# Fitting a minibinder to an acidic, aromatic surface

How does a small protein grip a surface that mixes water-loving carboxylates with aromatic rings and a partly nonpolar loop? This site on a DUF3558 domain-containing protein from Streptomycetaceae poses that problem for an 81-residue minibinder. All structures and binding effects here are model predictions, and experiments might show otherwise.

Target sequence: MAGGALIGCSARDASLSGDLNEDPILDAAQFPGSSQVSDPYNGCDEDDGFAYAGRTYDHPGSRADLIAHYRTTATQNGWQPDPSASTGGPHCFTRQKGHLTIHLSLHFPDTYNIPGEPQAKPSEYSIELTASHDGSAWC

Starting binder: QELPVLYIIRDGNEVILVKKEEGELNPKPSEVKKLRIIAKSGIGPIVVYPVKDEKEFKRILNEVKVVAKKRGIKVKVIDLN

In silico complex, binder last:
Amino acid sequence: MAGGALIGCSARDASLSGDLNEDPILDAAQFPGSSQVSDPYNGCDEDDGFAYAGRTYDHPGSRADLIAHYRTTATQNGWQPDPSASTGGPHCFTRQKGHLTIHLSLHFPDTYNIPGEPQAKPSEYSIELTASHDGSAWC
Amino acid sequence: QELPVLYIIRDGNEVILVKKEEGELNPKPSEVKKLRIIAKSGIGPIVVYPVKDEKEFKRILNEVKVVAKKRGIKVKVIDLN
């Protein structure tokens, strides 16, 4: 169990976050030539009650090739594309686990700036899972 | 003129996200003062992003929360609507 302590998470959300963090889609299908930018991460948001887990990589290719890679890889691994995903936004996929909808997202951290923090490089990307027991997580 | 926006306000080791359906991309000084009072924020920087709907707001919020958590930055959310 990652962390062992509930850092702002209910026991239920902490357990979900740990399960998400072990999903092989986060590690086994990275875009070729990617290098890991940071350690694997997982957690939850106590205010909105969602759990998350993900990885951040730096890629050598084009963003278009990266997007195509994850579209292929996700669908080959049983994820359903979200038809509302836009070319300019995160690319989103879903999978059911019991009553839970689990969202798989491809994010580009340079899209939104947290003031006072360095801007992420355009070559960085995150592959992330989110889920919530009350349906508040989505892409 | 007015549109749905997300203000992201830095205050030390916290970031305060303020959602406003009828906000401005270039808020006037009086609006900035109100935002800082609401956020209990000092002189830290503010950025503004347009959001087109609730789905986009939640997506951005989740992204910001995850990034902030990775960097040890505490997140607060205020909905002015």
């Amino acid at each position: 169990m990652a962390g062992g302590a509930l850092i702002g998470c209910s026991a239920r959300d902490a357990s979900l976050s740990g399960d998400l963090n072990e999903d092989p889609i986060l590690d086994a299908a990275q875009f070729p030539g990617s290098s890991q930018v940071s350690d694997p991460y997982n957690g939850c948001d106590e205010d909105d009650g969602f759990a998350y887990a993900g990885r951040t990589y730096d890629h050598p290719g084009s963003r278009a090739d990266l997007i195509a890679h994850y579209r292929t890889t996700a669908t080959q691994n049983g994820w359903q594309p979200d038809p509302s995903a836009s070319t300019g936004g995160p690319h989103c996929f879903t999978r059911q686990k019991g009553h839970l909808t689990i969202h798989l997202s491809l994010h580009f951290p340079d899209t939104y700036n947290i003031p006072g923090e360095p801007q992420a490089k355009p070559s960085e990307y995150s592959i992330e899972l989110t889920a919530s027991h009350d349906g508040s997580a989505w892409c | 003129q007015e549109l749905p926006v997300l203000y992201i306000i830095r205050d030390g080791n916290e970031v305060i996200l303020v959602k406003k359906e009828e906000g401005e991309l270039n808020p006037k000084p009086s609006e900035v003062k109100k935002l800082r009072i609401i956020a209990k924020s000092g002189i830290g920087p503010i950025v503004v992003y347009p959001v087109k709907d609730e789905k986009e707001f939640k997506r951005i919020l989740n992204e910001v929360k995850v990034v902030a958590k990775k960097r040890g930055i505490k997140v607060k959310v205020i909905d002015l609507n």

Each variant is compared with the parent sequence, the best binder up to that point.

## 1. What happens with Val64 to Met and Lys65 to Tyr?

Predicted affinity decreases sharply. In the binder's second helix, Val64 touches target Ile114, and Lys65 forms salt bridges with target Asp45 and Asp48. The variant cannot be placed reliably on the target. Lost charge or added bulk could be responsible, but the swaps are not separated.

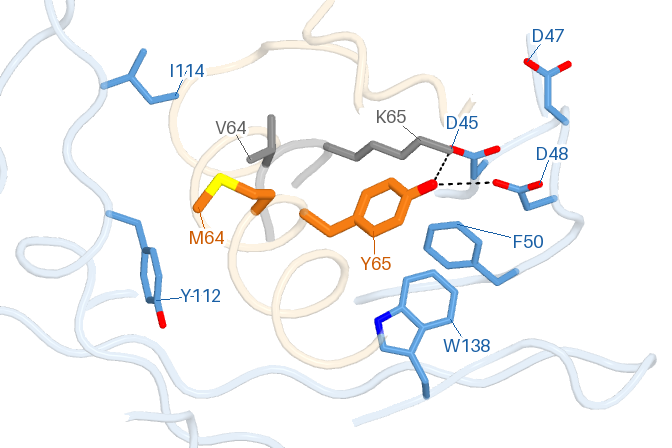
Val64 to Met and Lys65 to Tyr near target Asp45, Asp48 and Ile114, with old side chains gray, new ones orange and target residues blue. These views use one predicted model apiece and draw its polar contacts as dashes; the description keeps to bonds found in a majority of the models.

## 2. What does Pro45 to Arg do?

This swap is strongly disfavored by the calculation. The binder's loop proline rests against target Pro115, and with arginine no dependable binding arrangement emerges. The compact, rigid ring may help shape this loop.

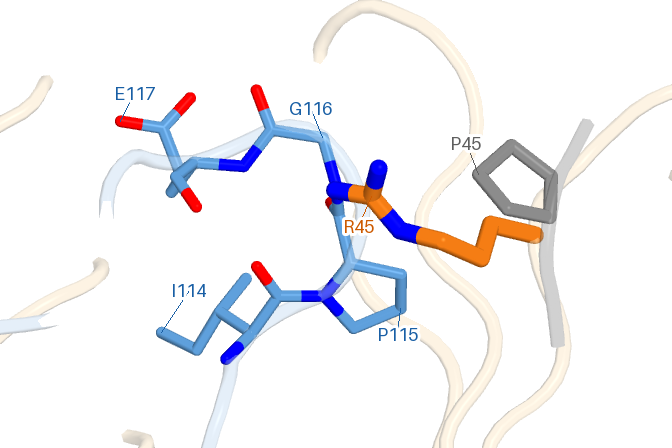
Pro45 to Arg, overlaid on the parent's pose, near target Pro115 and Glu117.

## 3. How does Lys70 to Arg fare?

Predicted affinity increases greatly. In the second helix, lysine lies against target Tyr41, whereas arginine reaches target Thr56 and pairs with Glu124. The binder shifts, making new contacts with target His107, Pro109 and Asn113 while giving up others, including Phe50 and Cys139. The reach to Thr56 and the new seating may both help. This variant becomes the parent sequence.

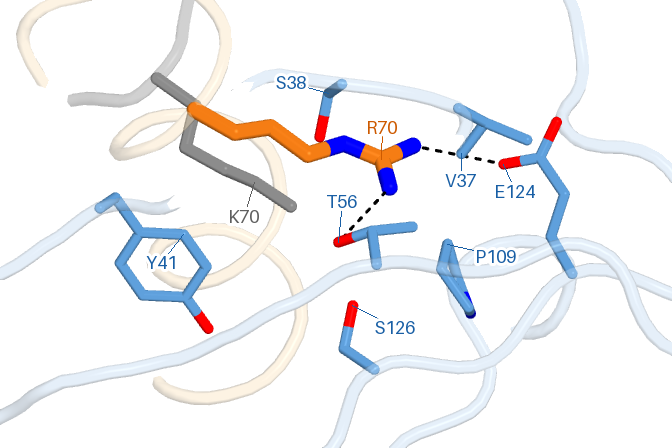
Lys70 to Arg beside target Tyr41, Thr56 and Glu124.

## 4. What follows from Ile73 to Glu?

The predicted effect is strongly negative. Ile73, in a binder loop, leans on target Glu117, and the variant has no trustworthy placement. Repulsion between neighboring carboxylates is a plausible cause.

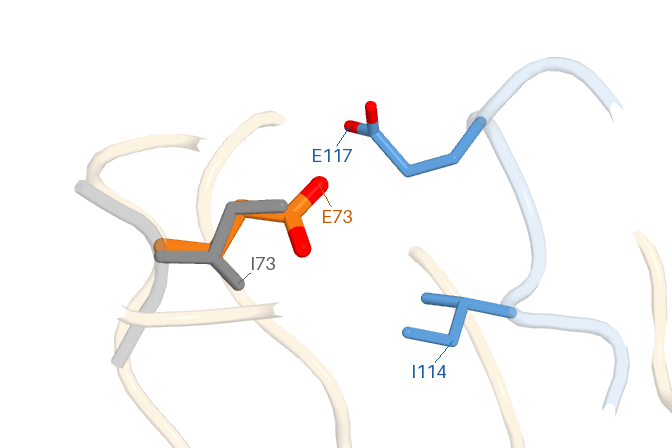
Ile73 to Glu, overlaid on the parent's pose, near target Ile114 and Glu117.

## 5. How does Arg71 to Lys compare?

The swap is predicted to weaken binding. Both side chains extend from the second helix to form a salt bridge with target Glu117. Binder Val15 loses touch with target Ile114, but the contacts offer no clear explanation.

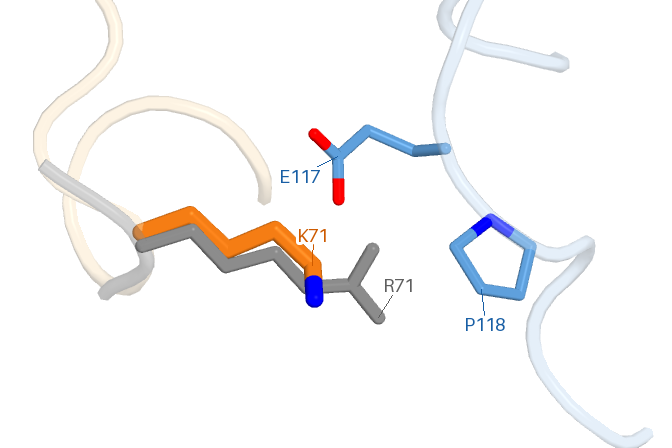
Arg71 to Lys beside target Glu117 and Pro118.

## 6. What about Val47 to Glu with Lys69 to Arg?

The pair is predicted to strengthen binding. On the binder's third strand, Glu47 keeps valine's contacts with target Asn113 and Pro115. In the helix, Arg69 retains target Tyr41, Tyr52 and Glu128 as partners and adds a salt bridge to Asp45. Its broad charged group may suit the two acids, though neither swap can be credited alone. Both carry forward into the parent sequence.

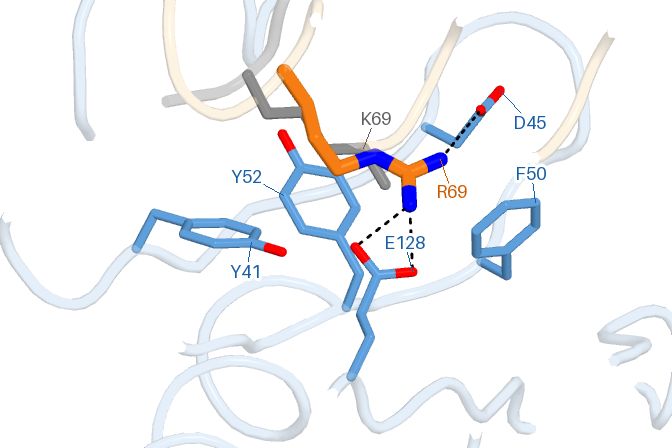
Lys69 to Arg among target Tyr41, Asp45, Tyr52 and Glu128.

## 7. What is the effect of Glu63 to Leu?

Predicted affinity decreases steeply. Glu63, in the binder's helix, hydrogen-bonds to target His107. Leucine still touches target His107 and Tyr112 and adds Thr111, but cannot make that bond, which probably matters more than the extra packing.

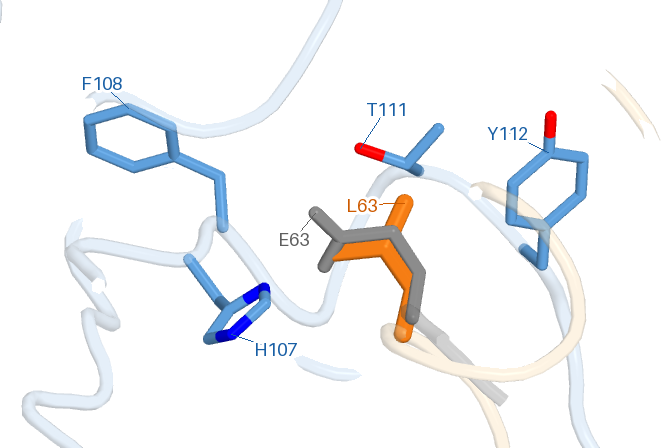
Glu63 to Leu near target His107, Thr111 and Tyr112.

## 8. How do Ile9 to Lys and Arg69 to Leu fare together?

They are heavily disfavored by the calculation. Ile9, on the binder's first strand, only grazes target Pro115, while Arg69 bridges target Asp45 and Glu128. The variant's position on the target is uncertain. Lost salt bridges, a disturbed strand or both could account for this.

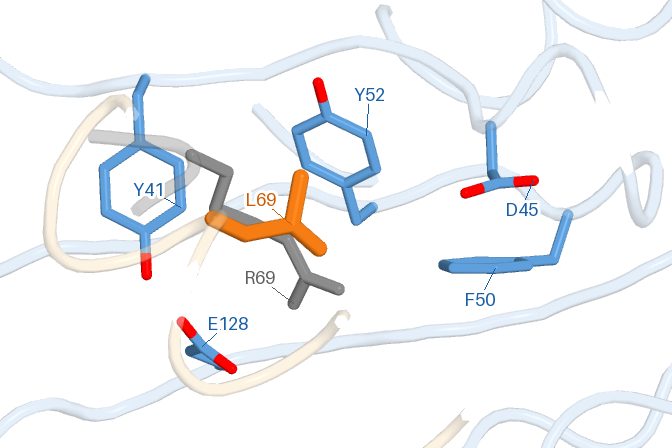
Arg69 to Leu near target Asp45, Tyr52 and Glu128.

## 9. What comes of Tyr49 to Ser with Val66 to Phe?

The predicted effect is large and negative. On the third strand, serine gives up tyrosine's packing against target Tyr112 and its hydrogen bond to the Asn113 backbone. In the helix, Phe66 keeps target His107 and adds Pro109 and Ser126 as the binder shifts. Either the lost anchor or the larger ring may be costly.

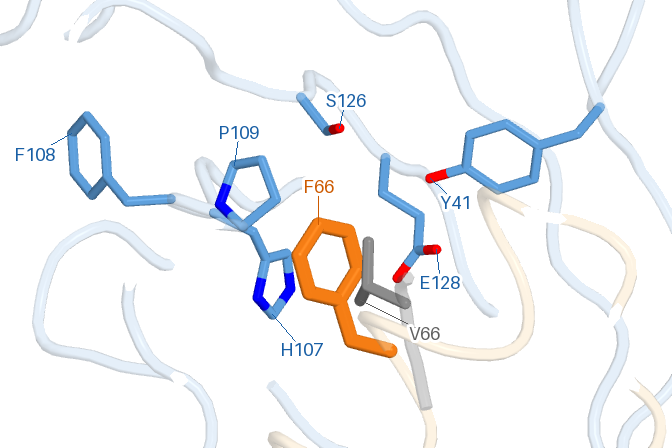
Val66 to Phe beside target His107, Pro109 and Ser126.

## 10. What do Glu47 to Pro and Ile60 to Leu do?

Together they are predicted to weaken binding. Binder Pro47 keeps target Pro115 but loses Asn113, while Leu60 in the helix meets target Tyr112 as isoleucine does. The contacts point toward the proline, though this pair alone cannot settle it.

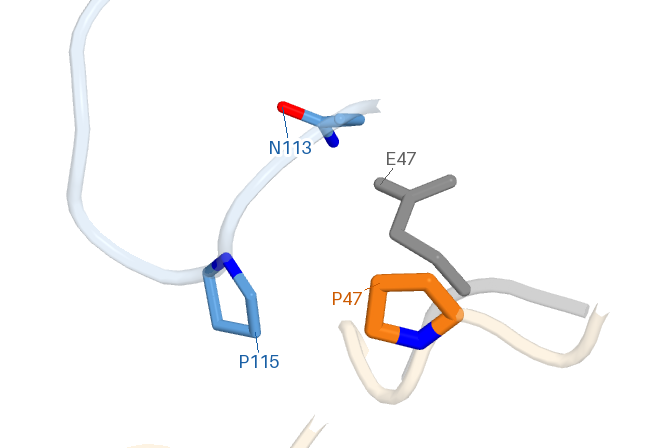
Glu47 to Pro beside target Asn113 and Pro115.

## 11. What happens with Val66 to His?

Predicted affinity is essentially unchanged. Histidine keeps valine's contact with target His107 and adds hydrogen bonds to Ser126 and Glu128. The binder shifts, so its Ile8 and Arg10 leave target Pro115 while its Leu6, Leu17 and Lys19 engage the same loop. Gains and losses may cancel, and the parent sequence keeps valine.

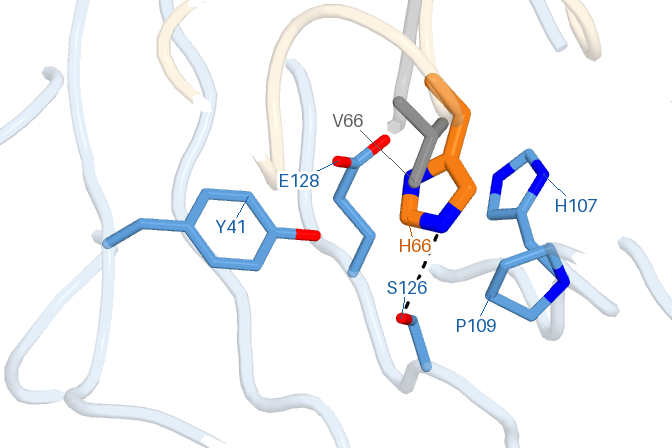
Val66 to His near target His107, Ser126 and Glu128.

## 12. What does Glu47 to Pro do alone?

The predicted effect is negative. Contact with target Asn113 again disappears, and the binder's contacts around target Pro115 rearrange. Proline lacks a backbone NH and may distort the strand; it carries a cost even without the swap at position 60.

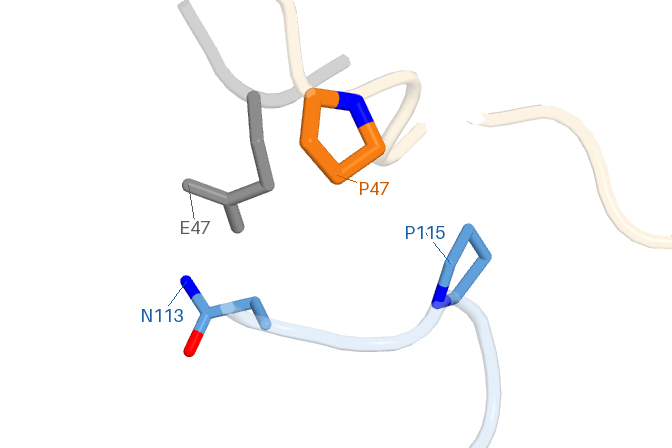
The single swap Glu47 to Pro with target Asn113 and Pro115.

## 13. How about Tyr49 to Trp with Glu63 to Ser?

This variant is predicted to weaken binding greatly. Tryptophan stays against target Tyr112 but loses the bond to the Asn113 backbone, and the short serine hardly reaches target His107. Both lost hydrogen bonds may contribute.

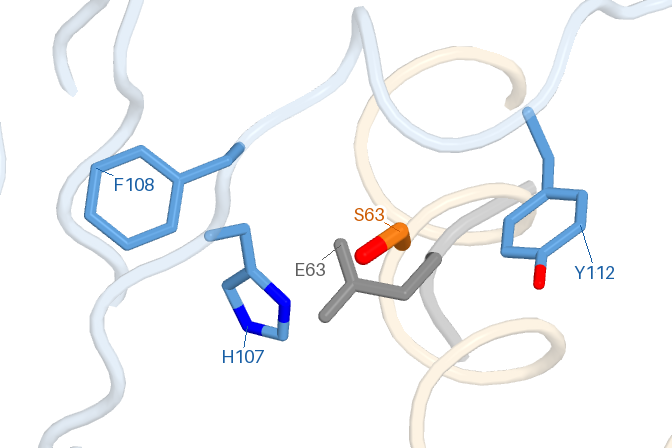
Glu63 to Ser near target His107 and Tyr112.

## 14. What follows from Gly42 to Asn and Tyr49 to Asn?

Predicted affinity decreases. Binder loop position 42 has no lasting target contact in either form. Binder Asn49 touches target Tyr112 but misses the Asn113 backbone, a possible cause, although replacing glycine could also strain the loop.

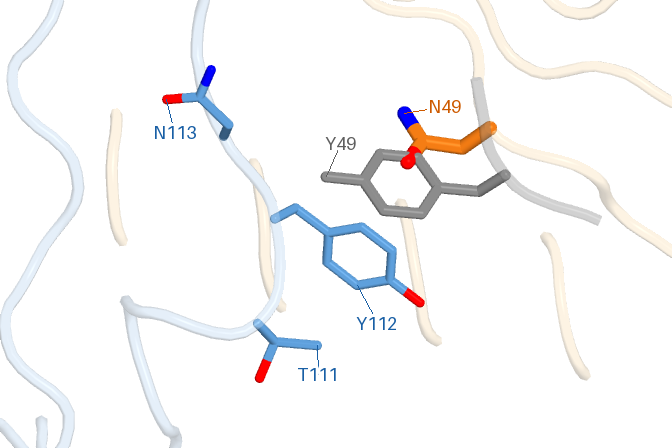
Tyr49 to Asn beside target Tyr112 and Asn113.

## 15. How does Glu63 to Arg compare?

The charge reversal is strongly disfavored by the calculation. Arginine keeps target Tyr112 but loses His107 entirely, and a new salt bridge from binder Lys58 to target Asp48 does not compensate. As with leucine and serine, the missing hydrogen bond is a likely cost.

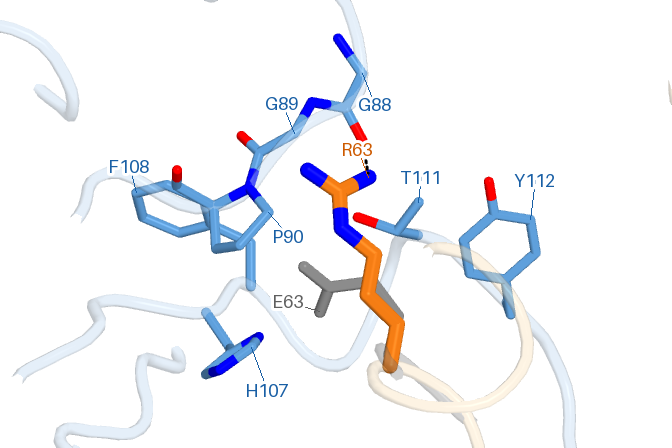
Glu63 to Arg near target Pro90, His107 and Tyr112.

## 16. What is the effect of Arg70 to Asn?

The predicted effect is about neutral. Asparagine loses the salt bridge to target Glu124, but stays against Tyr41 and hydrogen-bonds to Ser38 and Thr56. Charge therefore seems dispensable here, and contact with target Thr56, which lysine lacks, may matter more. The parent sequence retains arginine.

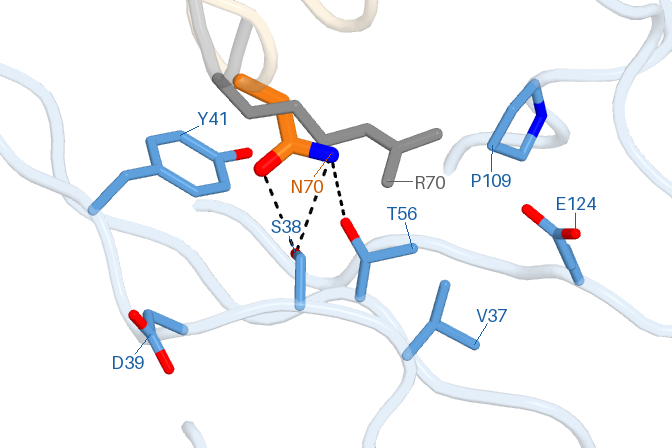
Arg70 to Asn among target Ser38, Tyr41, Thr56 and Glu124.

## 17. What does Arg69 to Tyr do?

It is predicted to weaken binding. Tyrosine touches target Tyr52 and hydrogen-bonds to Asp45, but gives up Tyr41 and both salt bridges. A neutral ring probably suits these acids less well than a cation.

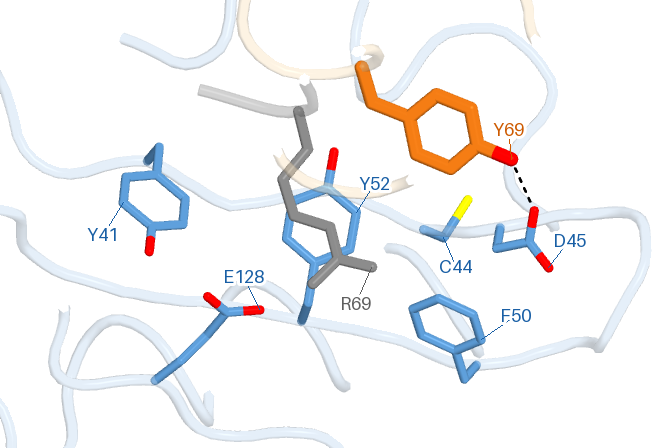
Arg69 to Tyr near target Tyr41, Asp45, Tyr52 and Glu128.

## Which design comes out best?

Variant 6 does, carrying Val47 to Glu, Lys69 to Arg and Lys70 to Arg. Its predicted affinity increases greatly over the start, and its interface is modelled with confidence.

Final binder: QELPVLYIIRDGNEVILVKKEEGELNPKPSEVKKLRIIAKSGIGPIEVYPVKDEKEFKRILNEVKVVARRRGIKVKVIDLN

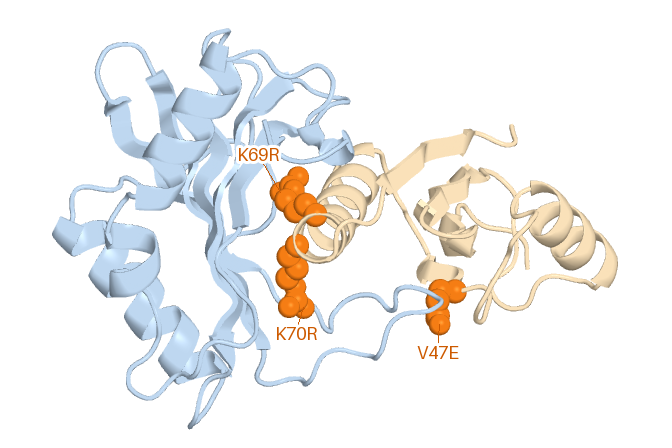
The final complex, with the target pale blue, the binder pale orange and side chains that differ from the start as orange spheres.

## What does this target want from a binder?

The predictions favor a helix that presents cations to the target's acids: binder Lys65 to Asp45, Asp47 and Asp48, binder Arg69 to Asp45 and Glu128, and binder Arg71 to Glu117. They also favor Glu63 as a hydrogen-bond partner for target His107, and arginine or asparagine at position 70 to reach target Thr56. Position 66 accepts valine or histidine.

Along the target loop from Tyr112 to Glu117, the favored binder places Tyr49 against both a ring and the backbone, with nonpolar packing from Pro45, Val64 and Ile73.

The calculations argue against proline at strand position 47, arginine at 45, glutamate at 73, lysine at 71, an uncharged residue at 69, and swaps at 63 that lose the hydrogen bond.